The target was a RimI-like enzyme from Longispora, annotated as a ribosomal protein S18 acetylase; the sequence used may be a single domain of it. Its binding site was a largely helical surface bordered by strand and loop residues.

Target sequence: MMIIRDATPEDLPATVDLHVRTWQAAYRGLVPDAYLDAIDPAEWLAVQRGIIGTPGRYRILALIDREIVGFASFGDDREDPTVAEVYAIYVDPARQGHGVGRALMDEAVSRLAGRATRLWCAEGNAATRRFYERYGFVADGATKVFDRDGLSLPTLRYTLPA

Starting binder, a 90-residue minibinder: MSVEELDKIIDFVAEEYAKVENDEDLINAAKLLGAIPIDDLNIDLHERVGIIAVAMIEEMKERGLEEEFPEEYKELRKFKRIYEMIKNGI

Here is the predicted structure of the unmutated complex.
């Protein structure tokens, strides 16, 4: 049985481990191996600890048999607070095809109360783009390059209409 | 450590950075920044530290200090990466 609930500070180490593993798997071939191999989970944990408890920012987990198998993070759009944004959604590769991603997105959209919702996806991440498109997201024409510490990654914005 | 205590520490680091006149001053300020505990910082404090870290990184590169002081440089880059992840997403 799958359970969806809010993350607590105690969940963060396991959530970060999943996040790092799924990110490395998803971006192999899209991002230099050296960048992926240099990821330090302690830095990602510090990010999550800094964010948790911030008003208007939500983090939810999907659990199967008490194991965290996915998570989503969402809230106000970082550039336009009149719309919403899904900042992250990740599912354990071993659990893909079991409806975890859809369950997380359904809960996020429900909590966002029908607001138009944006997200950014790497242009080269075909599988994730298909997931968003099947859910109902539409590429809205906006693009940006995700640029961080030696990484340059083209992304596309998607919108789920209100 | 409380948000108030961390604010004061960051104020002190900013003041020491503002006083930098030579390479030794810069490295001492970088060491102070590197000692800030990352797990206690909220979003606003990460921003404050990150902005200072970015400035120190650029100044270390301009002075050619990154290879001579690799541990100090490494710690500054850590704060920069965390700040960028909070600001831009993961």
């Amino acid at each position: 049985m799958m359970i969806i609930r809010d993350a607590t500070p105690e969940d963060l180490p396991a959530t970060v481990d999943l996040h790092v593993r799924t990110w490395q798997a998803a971006y192999r071939g899209l991002v230099p191996d050296a960048y992926l191999d240099a990821i330090d989970p302690a830095e990602w944990l510090a990010v999550q600890r800094g964010i948790i408890g911030t008003p208007g920012r939500y983090r939810i987990l999907a659990l199967i048999d008490r194991e965290i198998v996915g998570f989503a993070s969402f809230g106000d759009d970082r550039e336009d607070p009149t719309v919403a944004e899904v900042y992250a959604i990740y599912v354990d590769p071993a659990r893909q095809g079991h409806g975890v991603g859809r369950a997380l997105m359904d809960e996020a959209v429900s909590r966002l109360a029908g607001r138009a919702t944006r997200l950014w996806c790497a242009e080269g991440n075909a599988a994730t783009r298909r997931f968003y498109e099947r859910y109902g997201f539409v590429a809205d024409g906006a693009t940006k390059v995700f640029d961080r510490d030696g990484l340059s990654l083209p992304t596309l914005r998607y919108t789920l209409p209100a | 450590m409380s948000v108030e205590e961390l604010d004061k520490i960051i104020d002190f680091v900013a003041e020491e950075y503002a006083k930098v006149e030579n390479d030794e001053d810069l490295i001492n300020a970088a060491k102070l920044l590197g000692a800030i505990p990352i797990d206690d910082l909220n979003i606003d404090l990460h921003e404050r530290v990150g902005i200072i870290a970015v400035a120190m990184i650029e100044e270390m590169k301009e002075r050619g200090l990154e290879e001579e002081f690799p541990e100090e440089y490494k710690e500054l880059r850590k704060f920069k990466r965390i700040y960028e992840m909070i600001k831009n997403g993961i």

All structures and binding effects described here were predicted by computation, and none was measured. Each round changed the binder's best design so far, the baseline, and was compared with it.

At the start, the binder's fourth helix lay against target E43, W44, V47, R148 and D149, and its terminal I90 touched target H19 and W44. A binder loop carrying I38 and D39 met target A46 and R49, while binder I43, in the third helix, contacted target G50, I51 and T54.

Round 1 made E84K in the fourth helix, where the glutamate had rested against target R148. The result was a predicted gain, and E84K entered the baseline. The lysine had no steady target contact, and binder I43 lost its packing on target I51 and T54, as did binder M85 on target E43. These contacts did not explain the gain, although added positive charge might suit the nearby target D149.

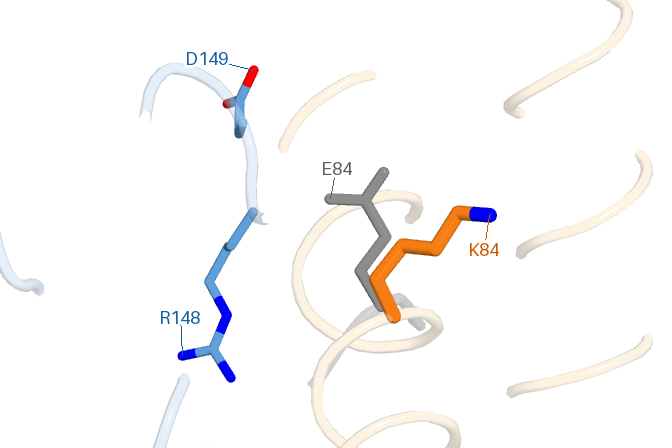
E84K beside target R148 and D149, with the old side chain in gray, the new one in orange and target residues in blue. These views use one predicted model apiece and draw its polar contacts as dashes; the text counts only contacts that most of the models share.

Round 2 combined H46F+K78H+I90M. Binder H46, in the third helix, had grazed target A46 and G50; K78 had packed on target E43, and I90 on target W23 and W44. Predicted affinity fell sharply, and the set was discarded. No reliable binding pose emerged. Removing a lysine beside an acidic residue may have contributed, but the three effects could not be separated.

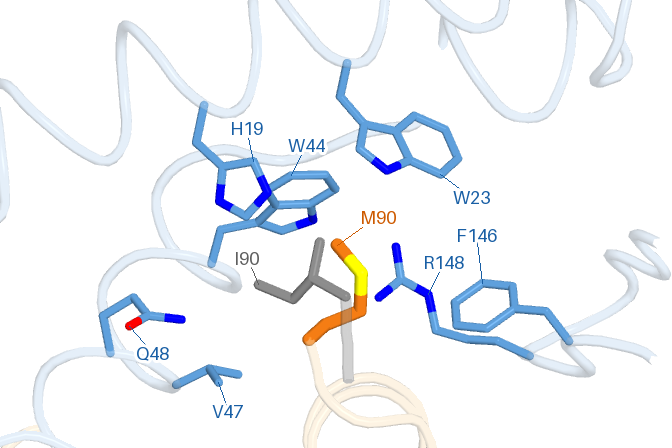
I90M with target H19, W23, W44, V47, Q48, F146 and R148.

In round 3, I38V+I82N+M85D replaced three hydrophobic residues. Loop residue I38 had touched target A46; in the fourth helix, I82 had covered target E43 and V47, and M85 target W44, V47 and R148. The combination was predicted to be strongly deleterious and was dropped. The binder could not be placed with confidence, plausibly because polar and charged groups are costly to bury against valine and tryptophan.

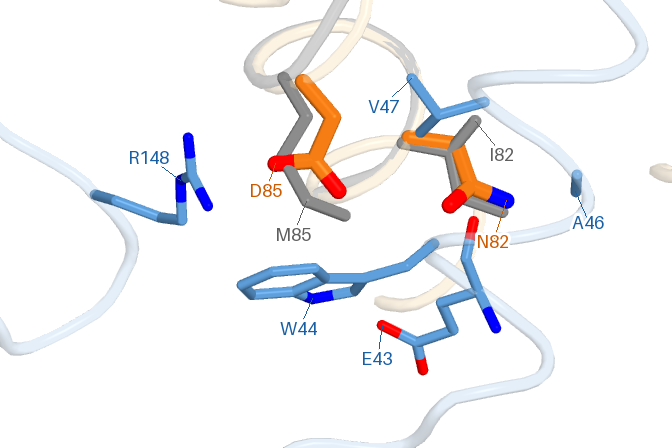
M85D and I82N, laid onto the earlier design's pose, with target E43, W44, A46, V47 and R148.

Round 4 tested D39S, at a loop aspartate that had packed against target R49 and formed a salt bridge with it. This single change brought a large predicted loss and was not kept. The complex had no dependable pose. Serine probably failed because it gave up the charge pairing and offered little surface in exchange.

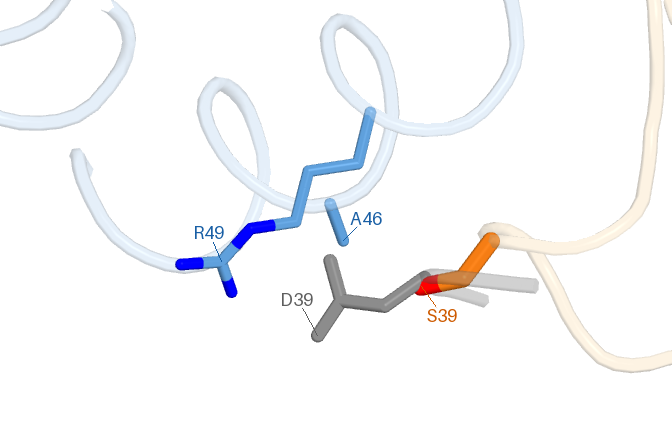
D39S with target A46 and R49.

Round 5 introduced I43N+K78N+R81L. The backbone of binder I43 had hydrogen-bonded to that of target G50, K78 had lain against target E43, and R81, also in the fourth helix, had formed salt bridges with target E43 and D149. Predicted affinity was far lower, leaving the baseline unchanged. The binding geometry became uncertain. Stripping positive charges from an acidic patch was a likely cause, though I43N could also have played a part.

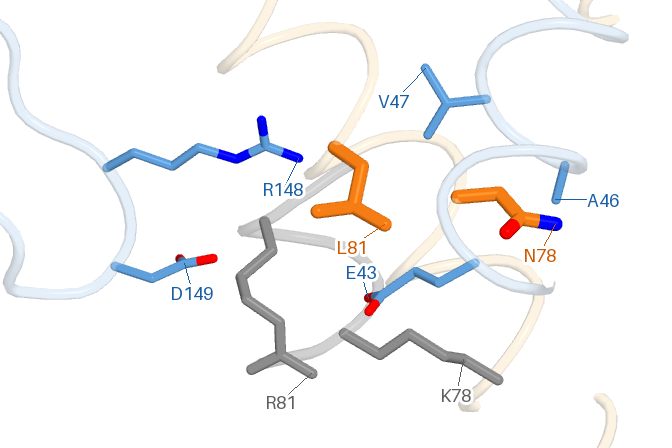
R81L and K78N with target E43, A46, V47, R148 and D149.

Round 6 made D39F+I86M+I90L. Binder D39 had paired with target R49, I86 in the fourth helix had packed on target V47 and I51, and I90 on target W23 and W44. The set was predicted to boost binding, and all three changes were carried forward. F39 spread over target A42, L45, A46 and R49, with a backbone hydrogen bond to R49. M86 touched target G50 as well as V47 and I51, L90 lay on target W23 and F146, and binder M85 regained target E43. Broader nonpolar packing probably outweighed the lost salt bridge, but this round alone could not apportion the credit.

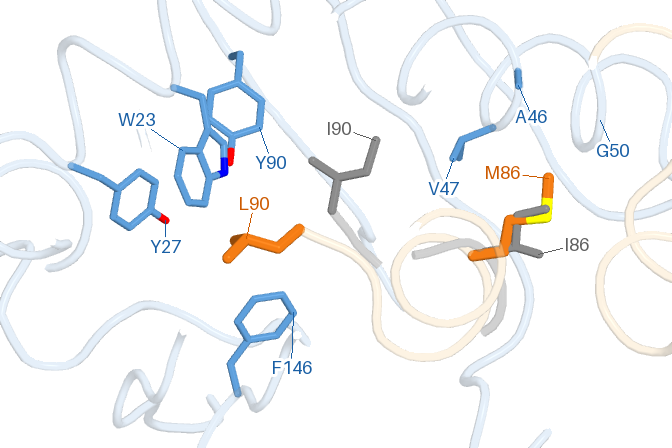
I90L and I86M with target W23, Y27, A46, V47, G50, Y90 and F146.

Round 7 tried I82S+M85A+G89M. Binder I82 and M85 had together covered target E43, W44, V47 and R148, and G89, in the terminal loop, had made a backbone hydrogen bond to target R148. A large predicted loss followed, and the changes were set aside. No convincing pose was found. As in round 3, positions 82 and 85 had both lost their large hydrophobic side chains, although crowding at position 89 was another possible cause.

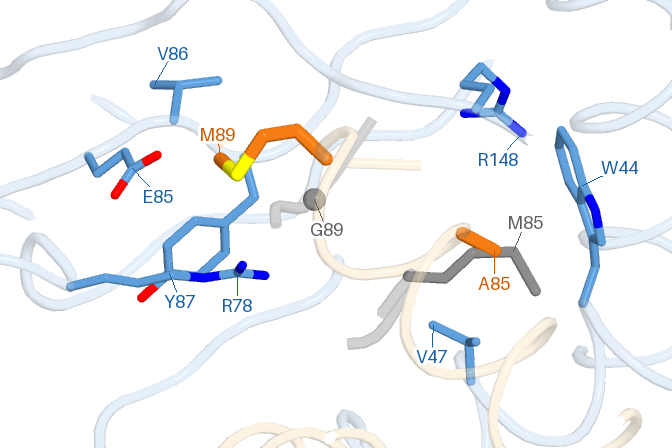
G89M and M85A with target W44, V47, R78, E85, V86, Y87 and R148.

Round 8 made the reversion F39D, removing the ring that had lain across target A42, L45, A46 and R49. Predicted affinity fell, so phenylalanine stayed. The aspartate restored the salt bridge to target R49 but not the packing. Binder I38 also lost target A46, while binder K87 gained a backbone hydrogen bond to target R78. With position 39 now isolated, nonpolar coverage appeared to be worth more than the ion pair, and serine, in round 4, had supplied neither.

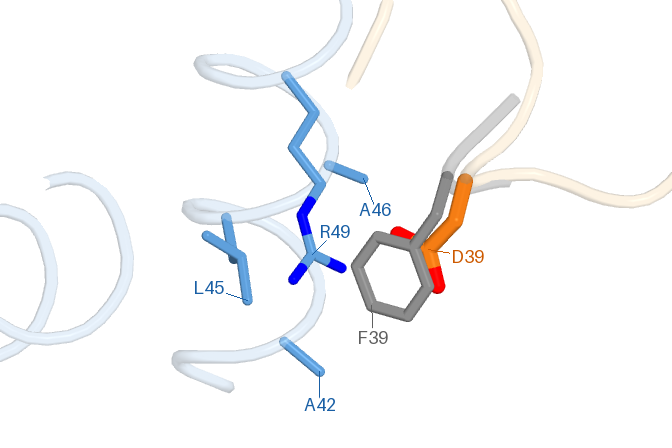
F39D with target A42, L45, A46 and R49.

In round 9, D44E lengthened a third-helix residue that had no steady contact with the target. The change was predicted to be neutral and was not adopted. Glutamate likewise made no lasting contact, and keeping the same charge away from the interface presumably altered little.

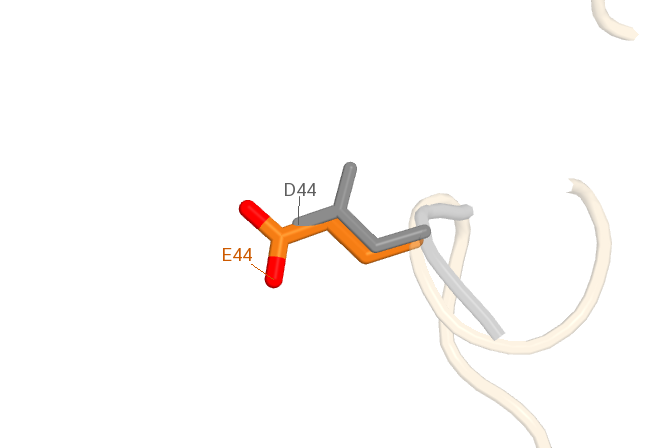
D44E, with no target residue close enough to be drawn.

Round 10 tested L41Y at a loop leucine that had only brushed target G50. It was predicted to diminish binding greatly and was rejected. The variant had no reliable pose. So light a contact did not account for the effect; the leucine may instead have shaped the loop that presents binder F39.

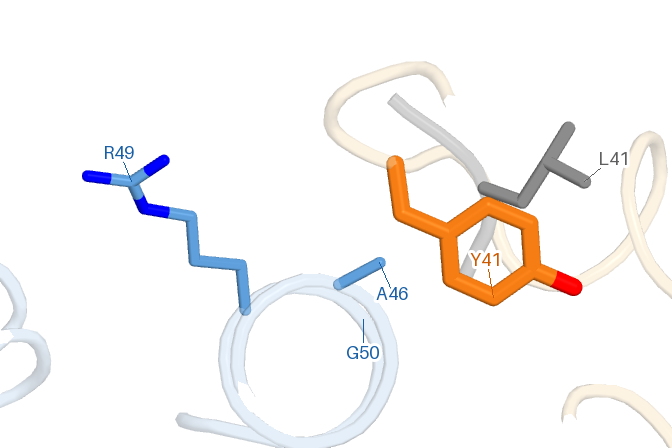
L41Y with target A46, R49 and G50.

Round 11 examined I38V alone, shortening a loop side chain that had packed on target A46. Predicted affinity was about the same, and the baseline retained isoleucine. Valine only grazed target A46, and a salt bridge between binder R77 and target D149 disappeared. Both contacts therefore seemed dispensable, which suggested that the loss in round 3 had come mainly from positions 82 and 85, although the baseline had since changed.

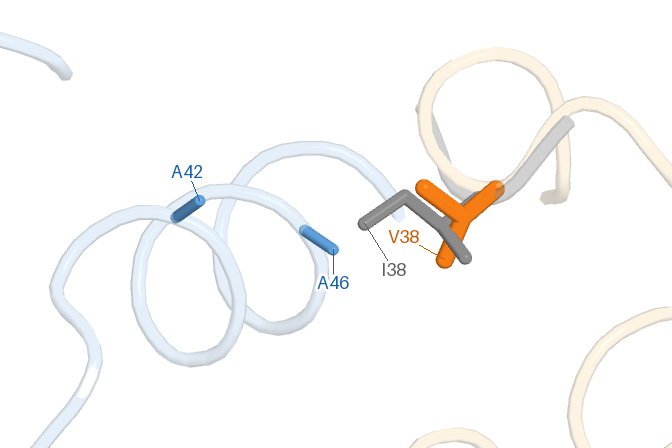
I38V with target A42 and A46.

Round 12 made N42Q, in the loop just before the third helix, where asparagine had lightly touched target G50. The outcome was a predicted loss, and N42 was kept. Glutamine made the same marginal contact, so the interface offered no explanation. Asparagine often stabilizes turns and helix starts, a role that the longer side chain may have filled less well.

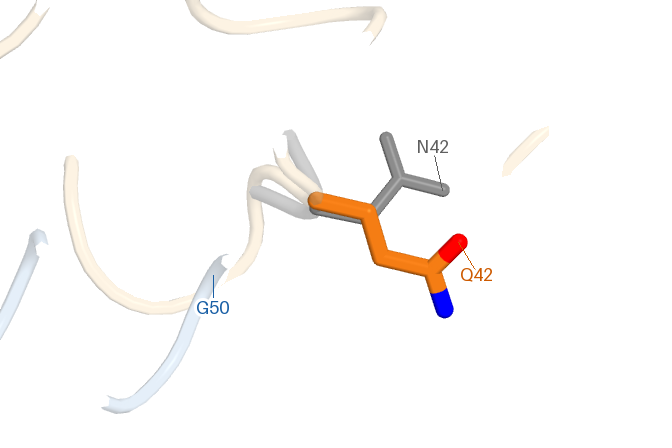
N42Q with target G50.

In round 13, G89A added a methyl group to the terminal-loop glycine whose backbone had bonded to target R148. Predicted affinity was lower, and glycine remained. Alanine lacked that bond and merely skimmed target R78, Y87 and F146. The backbone hydrogen bond to target R78 shifted from binder N88 to K87, and binder L90 gained one to target Y90. The tail had apparently rearranged, perhaps because it needed glycine's small size or flexibility, which would also fit the G89M variant of round 7.

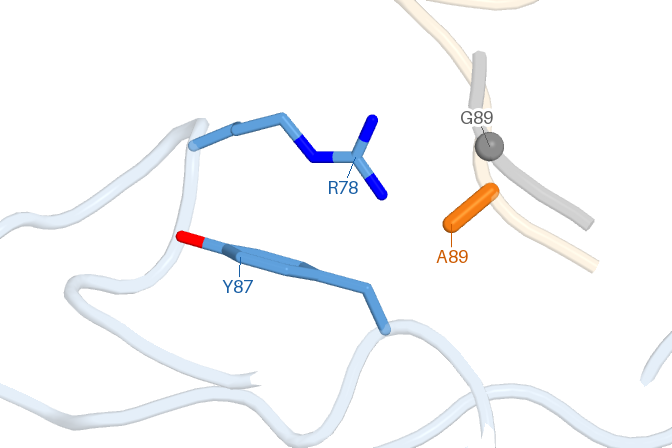
G89A with target R78 and Y87.

Round 14 returned to the loop leucine at the edge of target G50, with L41H. This was predicted to be highly deleterious and was not retained. Again the binder could not be confidently positioned. Both histidine and tyrosine carry flat rings with polar groups, and neither may have reproduced leucine's aliphatic fit within the loop.

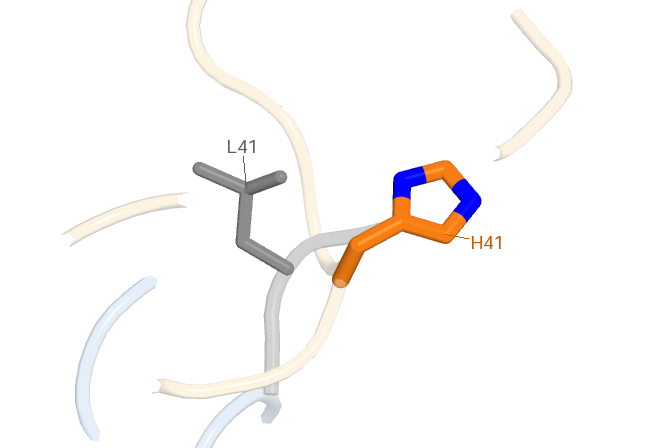
L41H, with no target residue near enough to be shown.

Round 15 introduced G34K in the second helix, at a glycine with no steady target contact. Predicted affinity rose, and G34K joined the baseline. The lysine made no steady contact either. Binder K87 gained a backbone hydrogen bond to target R78, but that bond had also appeared alongside the predicted losses of rounds 8 and 13, so it was an insufficient explanation. An indirect effect on helix stability or overall charge was possible.

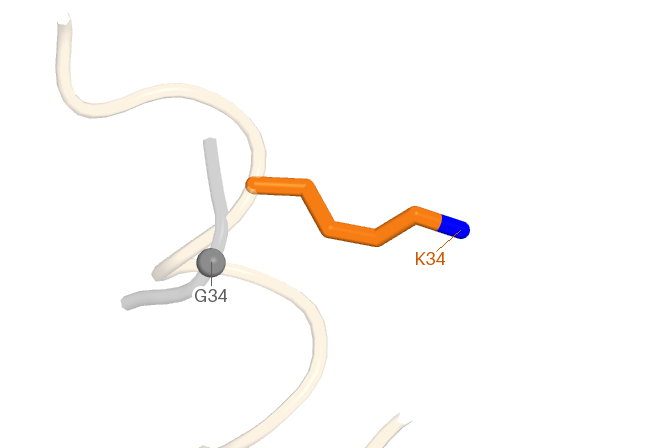
G34K, with no target residue within drawing range.

Round 16 combined I43M+E47K+F79L. Binder I43 had shared a backbone hydrogen bond with target G50, whereas E47 in the third helix and F79 in the fourth had no steady target contacts. Together the changes were predicted to be neutral, and none was kept. M43 preserved the hydrogen bond and added packing on target I51, T54 and R57, while K47 and L79 stayed out of contact. Either the extra packing mattered little or the other changes offset it.

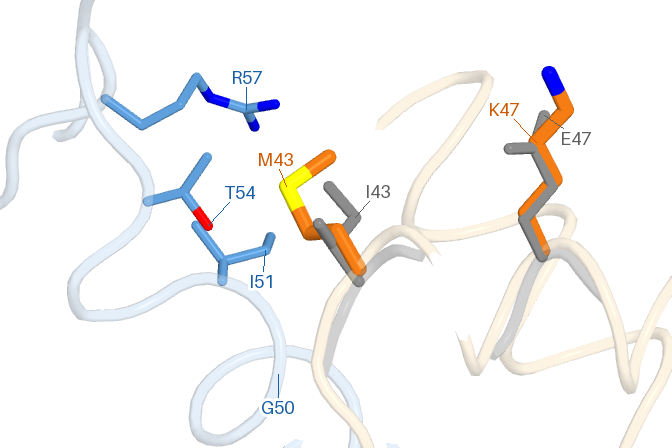
I43M and E47K with target G50, I51, T54 and R57.

Round 17 made E47K+G50Y+E58K, all at third-helix positions of the binder that lacked steady target contacts. Predicted affinity was essentially unchanged, and the baseline stood. None of the new side chains engaged the target, which probably explained the tolerance and suggested that added positive charge was not a general benefit.

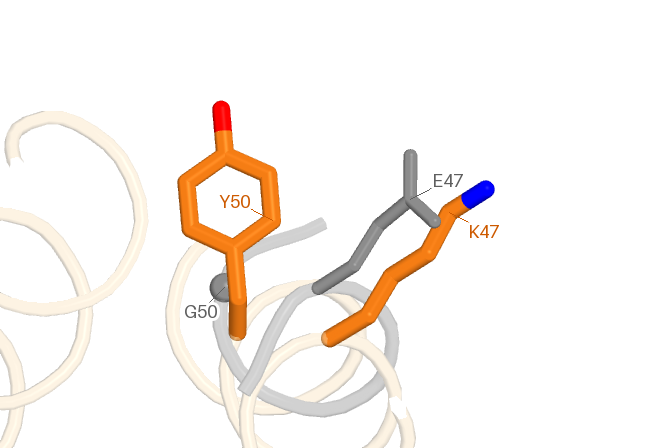
E47K and G50Y, with no target residue close enough to appear.

Round 18 tested N42H at the loop asparagine that had grazed target G50. It was predicted to diminish binding and was discarded. Histidine touched target G50 just as lightly. As with glutamine, the contacts did not explain the loss, and a local structural role for asparagine remained a plausible inference.

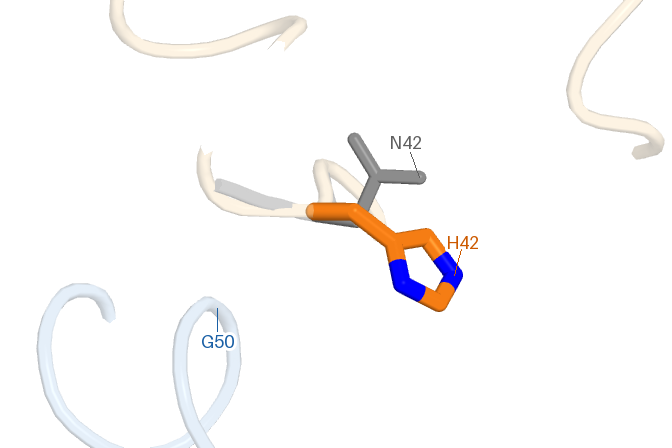
N42H with target G50.

The best design overall was the baseline established in round 15, carrying G34K+D39F+E84K+I86M+I90L. Its predicted affinity was far higher than that of the starting binder, and its interface was modelled with confidence.

Final binder: MSVEELDKIIDFVAEEYAKVENDEDLINAAKLLKAIPIFDLNIDLHERVGIIAVAMIEEMKERGLEEEFPEEYKELRKFKRIYKMMKNGL

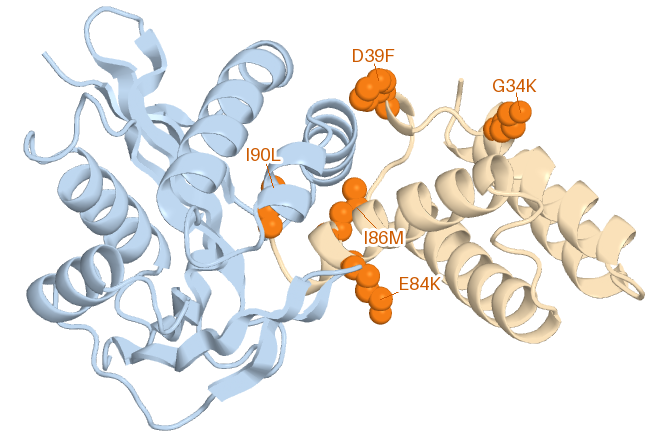
The whole final complex, with the target in pale blue, the binder in pale orange and the side chains that differ from the start as orange spheres.

For this target, the predictions favored broad hydrophobic coverage of the helical surface, with charge pairing at its edge. The clearest case was binder position 39, where phenylalanine across target A42, L45, A46 and R49 was preferred to aspartate, and serine was strongly disfavored. Large nonpolar side chains at binder 82, 85 and 86 covered target V47 and its neighbors, and basic residues at 78 and 81 met target E43, with R81 also pairing with target D149. The evidence for these fourth-helix positions came only from combined changes, as did that for L90, whose modelled partners varied and which finally rested on target H19.

The predictions also favored keeping L41, N42 and G89 in the binder's loops, where backbone hydrogen bonds at positions 39, 43 and 87 to 89 tied the loops and adjoining helix ends to the target. Lysines at 34 and 84 were each predicted to be beneficial without steady target contact. The changes to avoid were rings at 41, glutamine or histidine at 42, a side chain at 89 and, less certainly, small or polar residues at 82 and 85 or the loss of positive charge facing target E43 and D149.